# Side-chain swaps in a nanobody against dihydrofolate reductase

The target is a bacterial dihydrofolate reductase: MPKPLHCIVAVARNGVIGQAGKLPWHIPEDLAWFMDQTAGGVMIEGPACYAELGKALPGRGTVVVSRDPAKSFPGAERVVSLDDALVAAERMDQWKGPTWITGGERIYALSLPLCERLLITRINRDFPGDRFFPADWSRLFTKLVSSKEGEYQGLGYAFEVWER

The starting nanobody, numbered sequentially along its chain: DVQLVESGGGSVQAGGSLRLSCAASGRIFDAFDVAWFRQAPGKEREFVVAINLRRGKESYADSVKGRFTISVDNAKDTVYLQMNSLKPEDTAVYYCAAIALDPRRLGLKEYWGLGTQVTVSS

Computed backbone of the complex, before any changes:
């Protein structure tokens, strides 16, 4: 059986997912949510997302999509396309959980039409940023499965799970 | 800062068993994940096993699956690695690592122990 393909993202009200390679917000429960959901699975991400920590996270597989042969991604498997990333994730037999699309902007855009589920943290504030989540995601994912609201230091958000 | 302390290493003959422990030094440890890695002389450090503490999800490297078992004693804030059917190729320094929120910065922080030697003779 193929591993399920899911997308996980935190997005500002205005669609921002990043600014200069960083998250423009700090929400500890969103970091916990991310770690809990992706544990035991395989992450597919771009090089900017990998660079944020500079290391592959233990307890899950990591595949980095990069065409730059000069870059190194210790602890991760480098591939050159999304198709190759999906093949790599499937053959990582020690990671029995879903395959997770974890960003950035280009990887989300290419992969979102292929995902079965979207786990989206809706942050109830506009942020300045230079990277955006695909604006048309709600045309692809129309069934809200669950929603759990939260707040951190006055910043409201909701963990939402969507299906097609 | 939180420091991880490994213990339980030593020398055994092939086929033997050892149990490693990983405990936080000096304060209650509130990690998301705890993992064991190992490094043999002249080789890169390699993943052995991890556990997500909140969900209990365990993930093993293929080379140790069925022989090694990770477990948690919440009362002692200690993570264990039971190593059975040990082979000479399991000889390495074993390191405990944890991923937690960084209390002083935004994001995640890795914590590493100093390692404990495991030697398996044929």
């Amino acid at each position: 059986m193929p591993k399920p393909l899911h997308c996980i993202v935190a997005v500002a009200r205005n669609g921002v997912i990043g600014q200069a390679g960083k998250l423009p917000w700090h929400i500890p429960e969103d970091l916990a949510w991310f770690m809990d959901q992706t544990a035991g699975g395989v992450m597919i991400e771009g090089p900017a997302c990998y660079a944020e920590l500079g290391k592959a996270l233990p307890g899950r597989g990591t595949v980095v999509v990069s065409r730059d042969p000069a870059k190194s991604f210790p602890g991760a498997e480098r591939v050159v396309s999304l198709d190759d990333a999906l093949v790599a994730a499937e053959r990582m037999d020690q990671w029995k959980g879903p395959t997770w699309i974890t960003g950035g902007e280009r990887i989300y855009a290419l992969s979102l039409p292929l995902c079965e589920r979207l786990l989206i943290t809706r942050i109830n504030r506009d942020f300045p940023g230079d990277r955006f989540f695909p604006a048309d995601w709600s045309r692809l994912f129309t069934k809200l499965v669950s929603s759990k609201e939260g707040e951190y230091q006055g910043l409201g958000y909701a963990f939402e799970v969507w299906e097609r | 800062d939180v420091q991880l302390v490994e213990s339980g290493g030593g020398s055994v003959q092939a086929g033997g068993s050892l149990r490693l422990s990983c405990a936080a030094s000096g304060r209650i440890f509130d990690a998301f994940d705890v993992a064991w890695f190992r490094q043999a002389p002249g080789k890169e450090r390699e993943f052995v096993v991890a556990i997500n503490l909140r969900r209990g999800k365990e993930s093993y490297a293929d080379s140790v699956k069925g022989r090694f078992t990770i477990s948690v004693d919440n009362a002692k804030d200690t993570v264990y690695l039971q190593m059975n059917s040990l082979k000479p190729e399991d000889t390495a320094v074993y390191y405990c690592a944890a991923i937690a929120l960084d209390p002083r910065r935004l994001g995640l922080k890795e914590y590493w122990g100093l390692g404990t030697q495991v030697t398996v003779s044929s």

All structures and outcomes here are computed, and none is measured by experiment.

## Candidate 1: N52V

The binder is altered by N52V in CDR2, where Asn52 rests against the target's Ala39. Its predicted grip is thereby loosened relative to the starting sequence, our first working design.

The variant has no reliable pose. Valine is close to asparagine in size but branched and nonpolar, and either feature may suit this spot poorly.

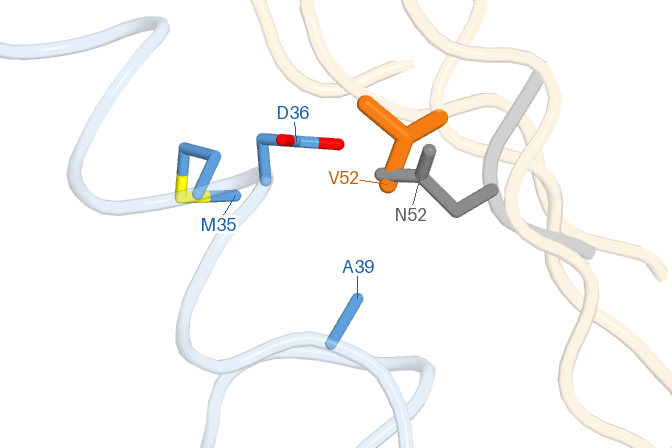
N52V is shown beside target Met35, Asp36 and Ala39, with the old side chain gray, the new one orange and target residues blue. These views use one predicted model apiece and draw its polar contacts as dashes; the description keeps to bonds found in a majority of the models.

## Candidate 2: N52D

The same binder asparagine, next to target Ala39, becomes aspartate. Per the model, N52D probably lowers affinity.

No convincing pose emerges. Aspartate keeps the shape of asparagine but adds a negative charge, which the target's nearby Asp36 may repel.

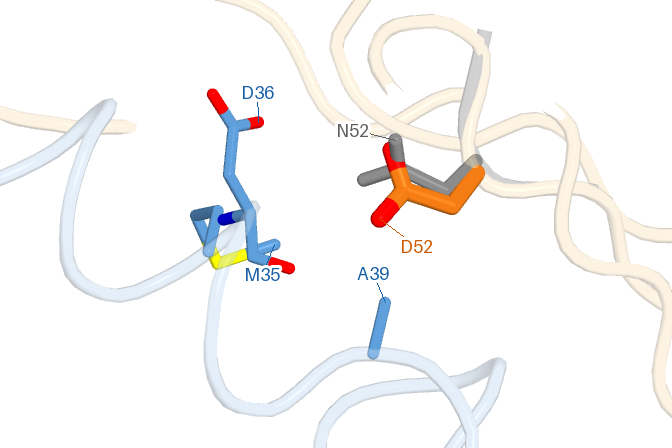
N52D, laid onto the earlier design's pose, is shown with target Met35, Asp36 and Ala39.

## Candidate 3: S59P

Binder Ser59, in CDR2, lies against the target's Trp95. With S59P in place, the binder is predicted to underperform the working design.

Its placement is uncertain. Proline restricts the backbone and removes an amide hydrogen, so it may distort this stretch of the nanobody.

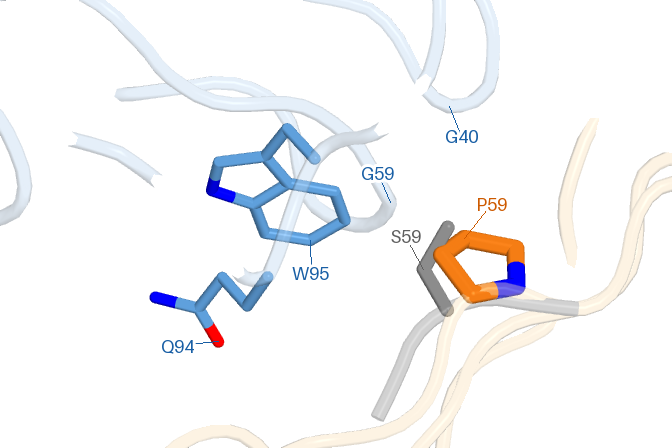
S59P is shown with target Gly40, Gly59, Gln94 and Trp95.

## Candidate 4: R54K

The binder is altered by R54K in CDR2, where Arg54 touches the target's helical Asp36 and forms a salt bridge with it. The modelled grip is thereby loosened.

The complex cannot be placed with confidence. Lysine keeps the charge, so the likely loss is arginine's longer reach and its flat guanidinium group, which pairs well with a carboxylate.

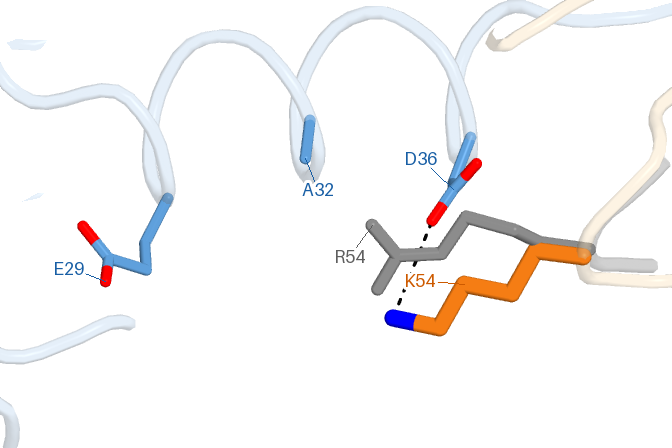
R54K is shown with target Glu29, Ala32 and Asp36.

## Candidate 5: N52K

Binder Asn52, the neighbor of target Ala39, now becomes lysine. Per the model, N52K probably lowers affinity.

No dependable pose results. A positive charge might seem to complement target Asp36, but lysine may be too long for the space, and it sits close to the binder's own Arg54 and Arg55.

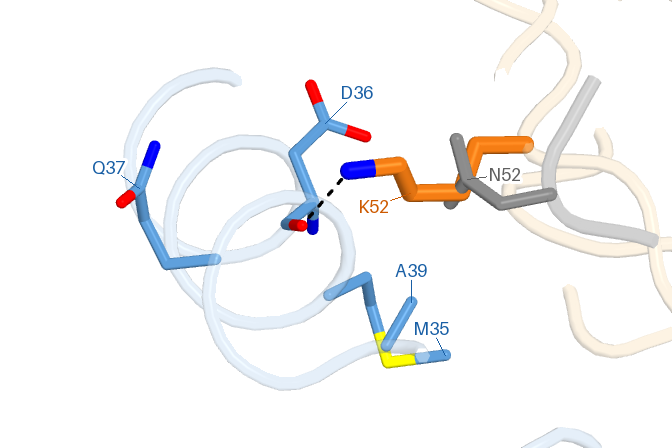
N52K is shown with target Met35, Asp36, Gln37 and Ala39.

## Candidate 6: L108D

Binder Leu108, in CDR3, meets the target's Met35. With L108D in place, the binder is expected to underperform the working design.

The model settles on no firm pose. Burying a carboxylate against methionine would strip away its water without supplying a polar partner, a plausible cause of the loss.

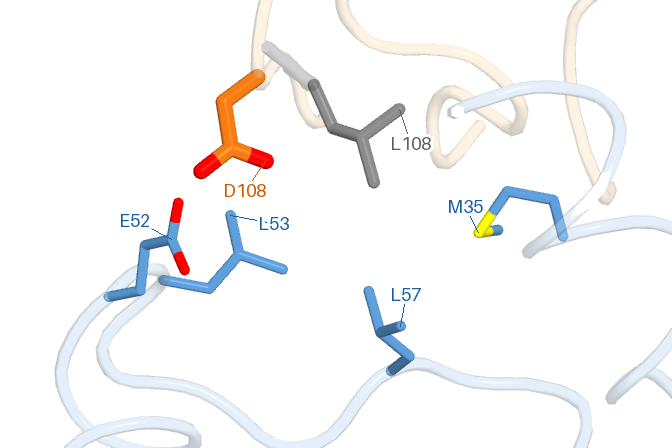
L108D, laid onto the earlier design's pose, is shown with target Met35, Glu52, Leu53 and Leu57.

## Candidate 7: F32A

The binder is altered by F32A in CDR1, where Phe32 covers target Ala32 and Met35. Its predicted grip is thereby weakened.

The pose is unreliable. Alanine leaves only a methyl group in place of the ring-bearing side chain, probably too little to cover this nonpolar face of the helix.

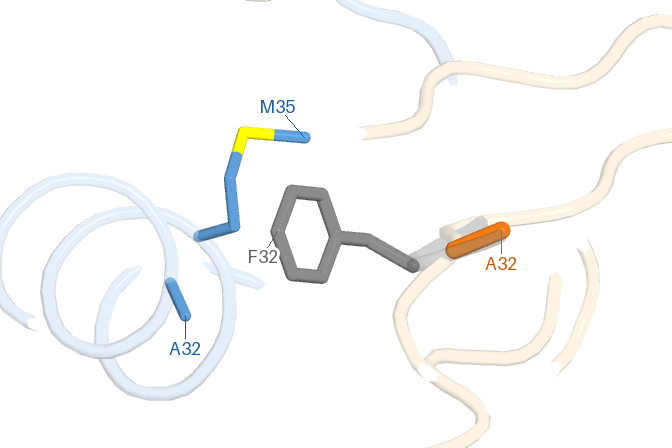
F32A is shown with target Ala32 and Met35.

## Candidate 8: I99V

Binder Ile99, in CDR3, sits against target Met35 and Pro58. Per the model, I99V probably boosts affinity, and it enters the working design.

Valine keeps both partners and adds target Leu57. Elsewhere, binder Asp33 comes against target Met35, while binder Lys57 leaves target Gly40. Removing one carbon may let the surfaces settle closer while preserving a branched, nonpolar contact.

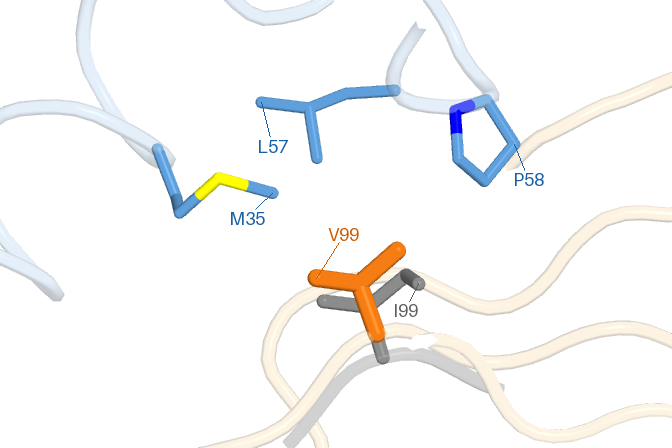
I99V is shown with target Met35, Leu57 and Pro58.

## Candidate 9: D33Y

Binder Asp33, in CDR1, touches target Met35 and makes a salt bridge with target Arg60. With D33Y in place, the binder is predicted to fall far below the working design.

No trustworthy pose remains. Tyrosine both removes the charge that pairs with the arginine and adds a bulky ring, and either could be responsible.

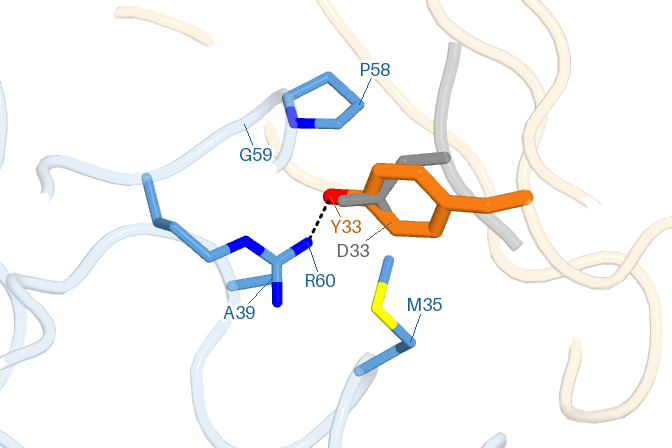
D33Y is shown with target Met35, Ala39, Pro58, Gly59 and Arg60.

## Candidate 10: F32Q and R54K

The binder is altered by F32Q and R54K together. Its Phe32 covers target Ala32 and Met35. In the current working design, its Arg54 touches target Ala32 and Asp36 and forms salt bridges with Glu29 and Asp36. The predicted grip is greatly loosened.

The pose is again uncertain. Glutamine brings a polar group to a nonpolar patch, and R54K was already unfavorable alone in the starting sequence. Both may contribute, but their shares cannot be separated.

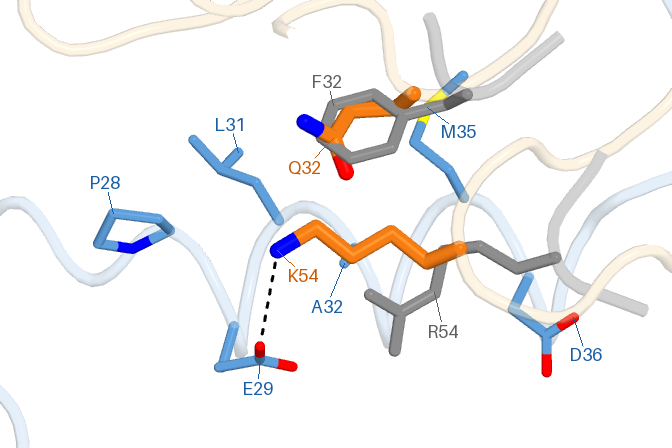
F32Q and R54K are shown with target Pro28, Glu29, Leu31, Ala32, Met35 and Asp36.

## Candidate 11: L101M

Binder Leu101, in CDR3, contacts the target's Leu31. Per the model, L101M probably lowers affinity.

Methionine reaches target Pro28 as well as Leu31, but binder Asp33 loses touch with target Met35. The longer, more flexible chain may shift the neighboring fit, so an added contact need not be a net gain.

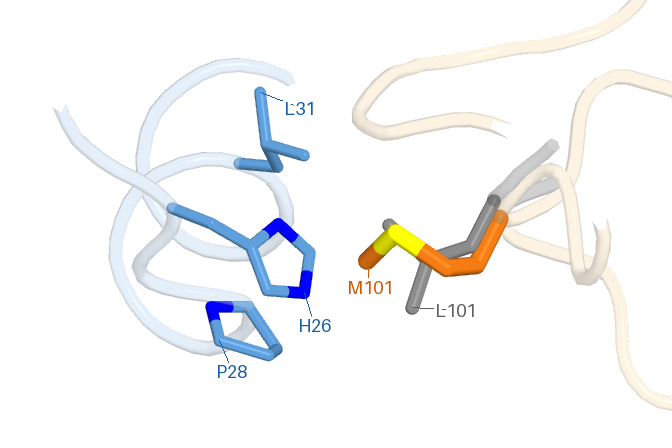
L101M is shown with target His26, Pro28 and Leu31.

## Candidate 12: L108M

Binder Leu108 now nestles among target Leu31, Met35 and Leu57. With L108M in place, the binder is predicted to underperform the working design.

Methionine keeps target Met35 but trades Leu31 and Leu57 for Leu53, while binder Phe32 picks up target Leu31. Since both aspartate and methionine fare worse here, the site seems to favor leucine's branched shape as well as its nonpolar character.

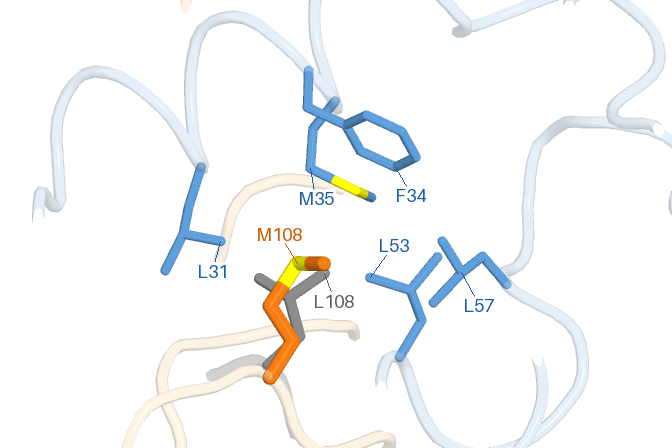
L108M is shown with target Leu31, Phe34, Met35, Leu53 and Leu57.

## Candidate 13: K57I and P103E

The binder is altered by K57I and P103E. Its Lys57, in CDR2, rests against target Ala39, while its Pro103, in CDR3, has no lasting contact with the target. The predicted grip is greatly tightened, and both swaps join the working design.

Ile57 only grazes target Ala39 and Gly40, and Glu103 finds no stable partner. Binder Glu110 regains a salt bridge to target Lys55 that the starting sequence also has. Meanwhile, binder Asp33, Arg54 and Val99 lose contact with target Met35, Ala32 and Leu57, respectively.

These contacts do not explain so large a gain. Altered loop shape or overall charge could matter, and neither swap can be credited alone.

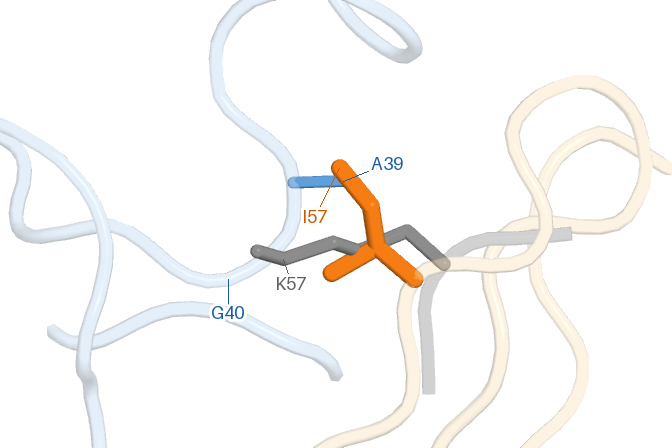
K57I is shown with target Ala39 and Gly40.

## Candidate 14: E110I

Binder Glu110, in CDR3, lies along target Lys55 and forms a salt bridge with it. Per the model, E110I probably boosts affinity, and it is carried into the working design.

Isoleucine gives up the salt bridge but contacts target Leu53, Lys55 and Pro58, and binder Asp33 returns to target Met35. Burying this nonpolar surface, perhaps including lysine's hydrocarbon stem, seems worth more than a charge pair that competes with water.

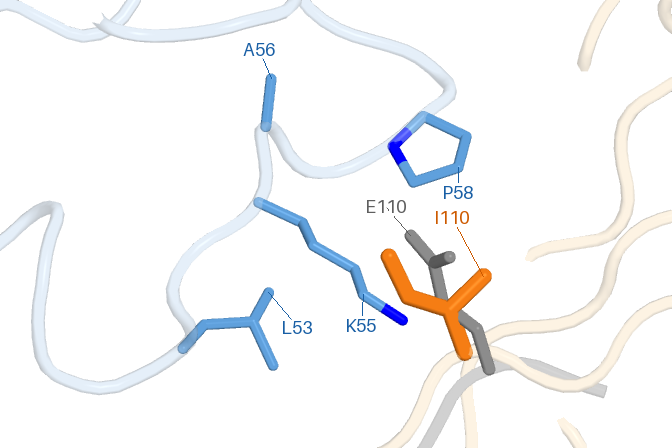
E110I is shown with target Leu53, Lys55, Ala56 and Pro58.

## Candidate 15: N52S

Binder Asn52 now touches target Asp36 and Ala39 and hydrogen-bonds to Asp36. With N52S in place, the binder is predicted to roughly match the working design, which keeps asparagine.

Serine merely brushes target Ala39, and binder Ile57 closes onto that residue. Binder Asp33 and Leu101 lose target Met35 and Pro28, respectively, and binder Asp62 approaches the like-charged target Asp93. The asparagine's hydrogen bond thus appears dispensable. Taken with the earlier valine, aspartate and lysine swaps, this suggests a preference for a small, uncharged, polar side chain.

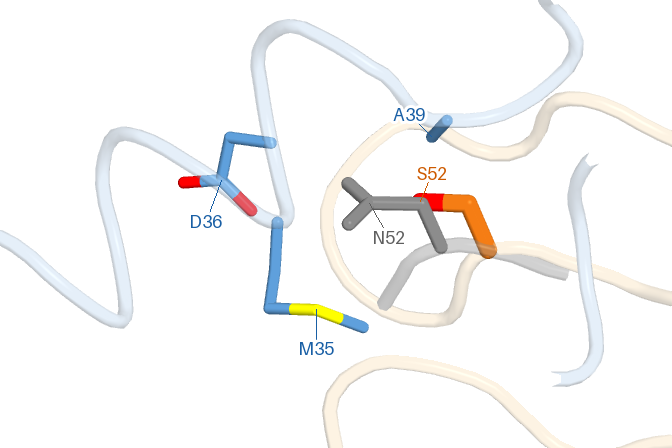
N52S is shown with target Met35, Asp36 and Ala39.

## Candidate 16: F32L and L106R

The binder is altered by F32L and L106R. Its Phe32 covers target Ala32 and Met35, while its Leu106, in CDR3, leans on target His26 and hydrogen-bonds to it through the backbone. The predicted grip stays about as it was, and neither swap is kept.

Leu32 retains both partners, whereas Arg106 scarcely reaches target His26. Position 32 may need nonpolar bulk more than an aromatic ring, although opposing effects of the paired swaps could be cancelling.

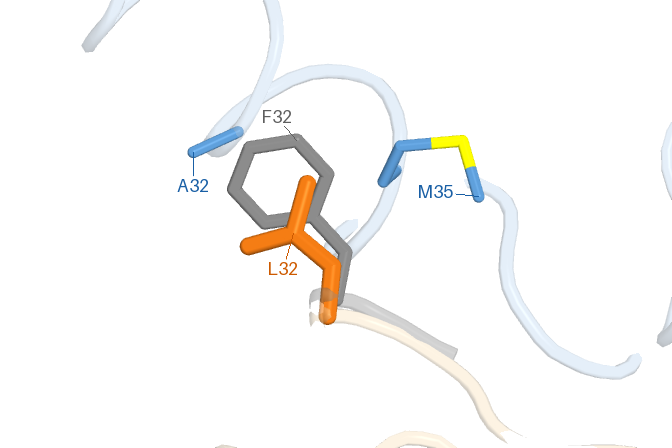
F32L is shown with target Ala32 and Met35.

## Candidate 17: S59Y

Binder Ser59 still lies against the target's Trp95. Per the model, S59Y probably lowers affinity sharply.

Tyrosine keeps that partner, adds target Ala39 and Gly40, and hydrogen-bonds to the backbone of Ala39. These contacts look favorable and do not account for the result. Perhaps the position suits a small, adaptable residue, which neither tyrosine nor proline is.

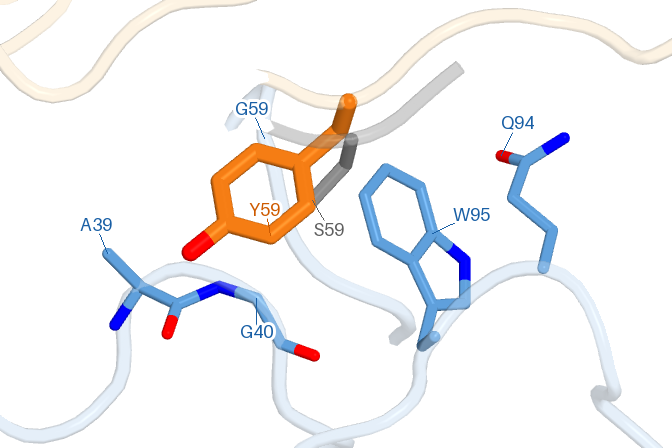
S59Y is shown with target Ala39, Gly40, Gly59, Gln94 and Trp95.

## Candidate 18: R105K

Binder Arg105, in CDR3, only skims the target's Pro28. With R105K in place, the binder is expected to match the working design, which stays unchanged.

Lysine makes the same marginal contact. Unlike binder Arg54, this arginine has no salt bridge to the target, which may be why the same swap is tolerated here.

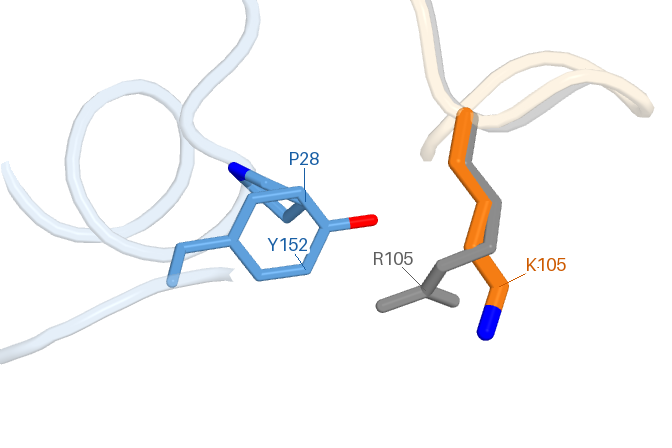
R105K is shown with target Pro28 and Tyr152.

## What the target wants from a binder

The best design is candidate 14, carrying K57I, I99V, P103E and E110I. It is predicted to bind far better than the start, with a confidently modelled interface.

Its sequence is: DVQLVESGGGSVQAGGSLRLSCAASGRIFDAFDVAWFRQAPGKEREFVVAINLRRGIESYADSVKGRFTISVDNAKDTVYLQMNSLKPEDTAVYYCAAVALDERRLGLKIYWGLGTQVTVSS

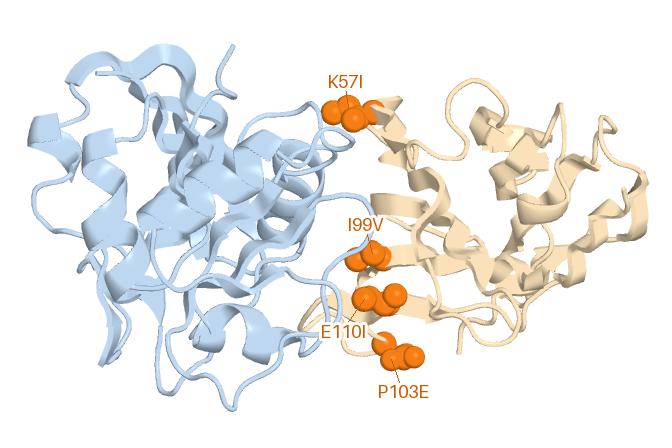
The final complex is shown with the target pale blue, the binder pale orange and the side chains that differ from the start as orange spheres.

The predictions favor well-fitted nonpolar side chains over the target's Leu31, Met35, Leu53, Leu57 and Pro58. In the binder, that means valine at 99, leucine at 101 and 108, isoleucine at 110, and a sizeable hydrophobic residue at 32. The binder's framework residues Phe37 and Phe47 touch target Pro58 and Trp95, respectively, but are untested.

Among polar contacts, the predictions favor keeping binder Asp33 against target Arg60 and binder Arg54 against target Asp36. Binder Arg55, also untested, hydrogen-bonds to the backbone of that aspartate. Binder position 52 appears to suit asparagine or serine, and 59 suits serine. Ile57 and Glu103 are supported only as a pair, while 105 accepts arginine or lysine.

The predictions argue against charge or valine at binder position 52, proline or tyrosine at 59, tyrosine at 33, lysine at 54, alanine at 32, aspartate at 108, and methionine at 101 or 108. Overall, they favor a close fit to the nonpolar patch, flanked by well-placed salt bridges, over simply adding contacts.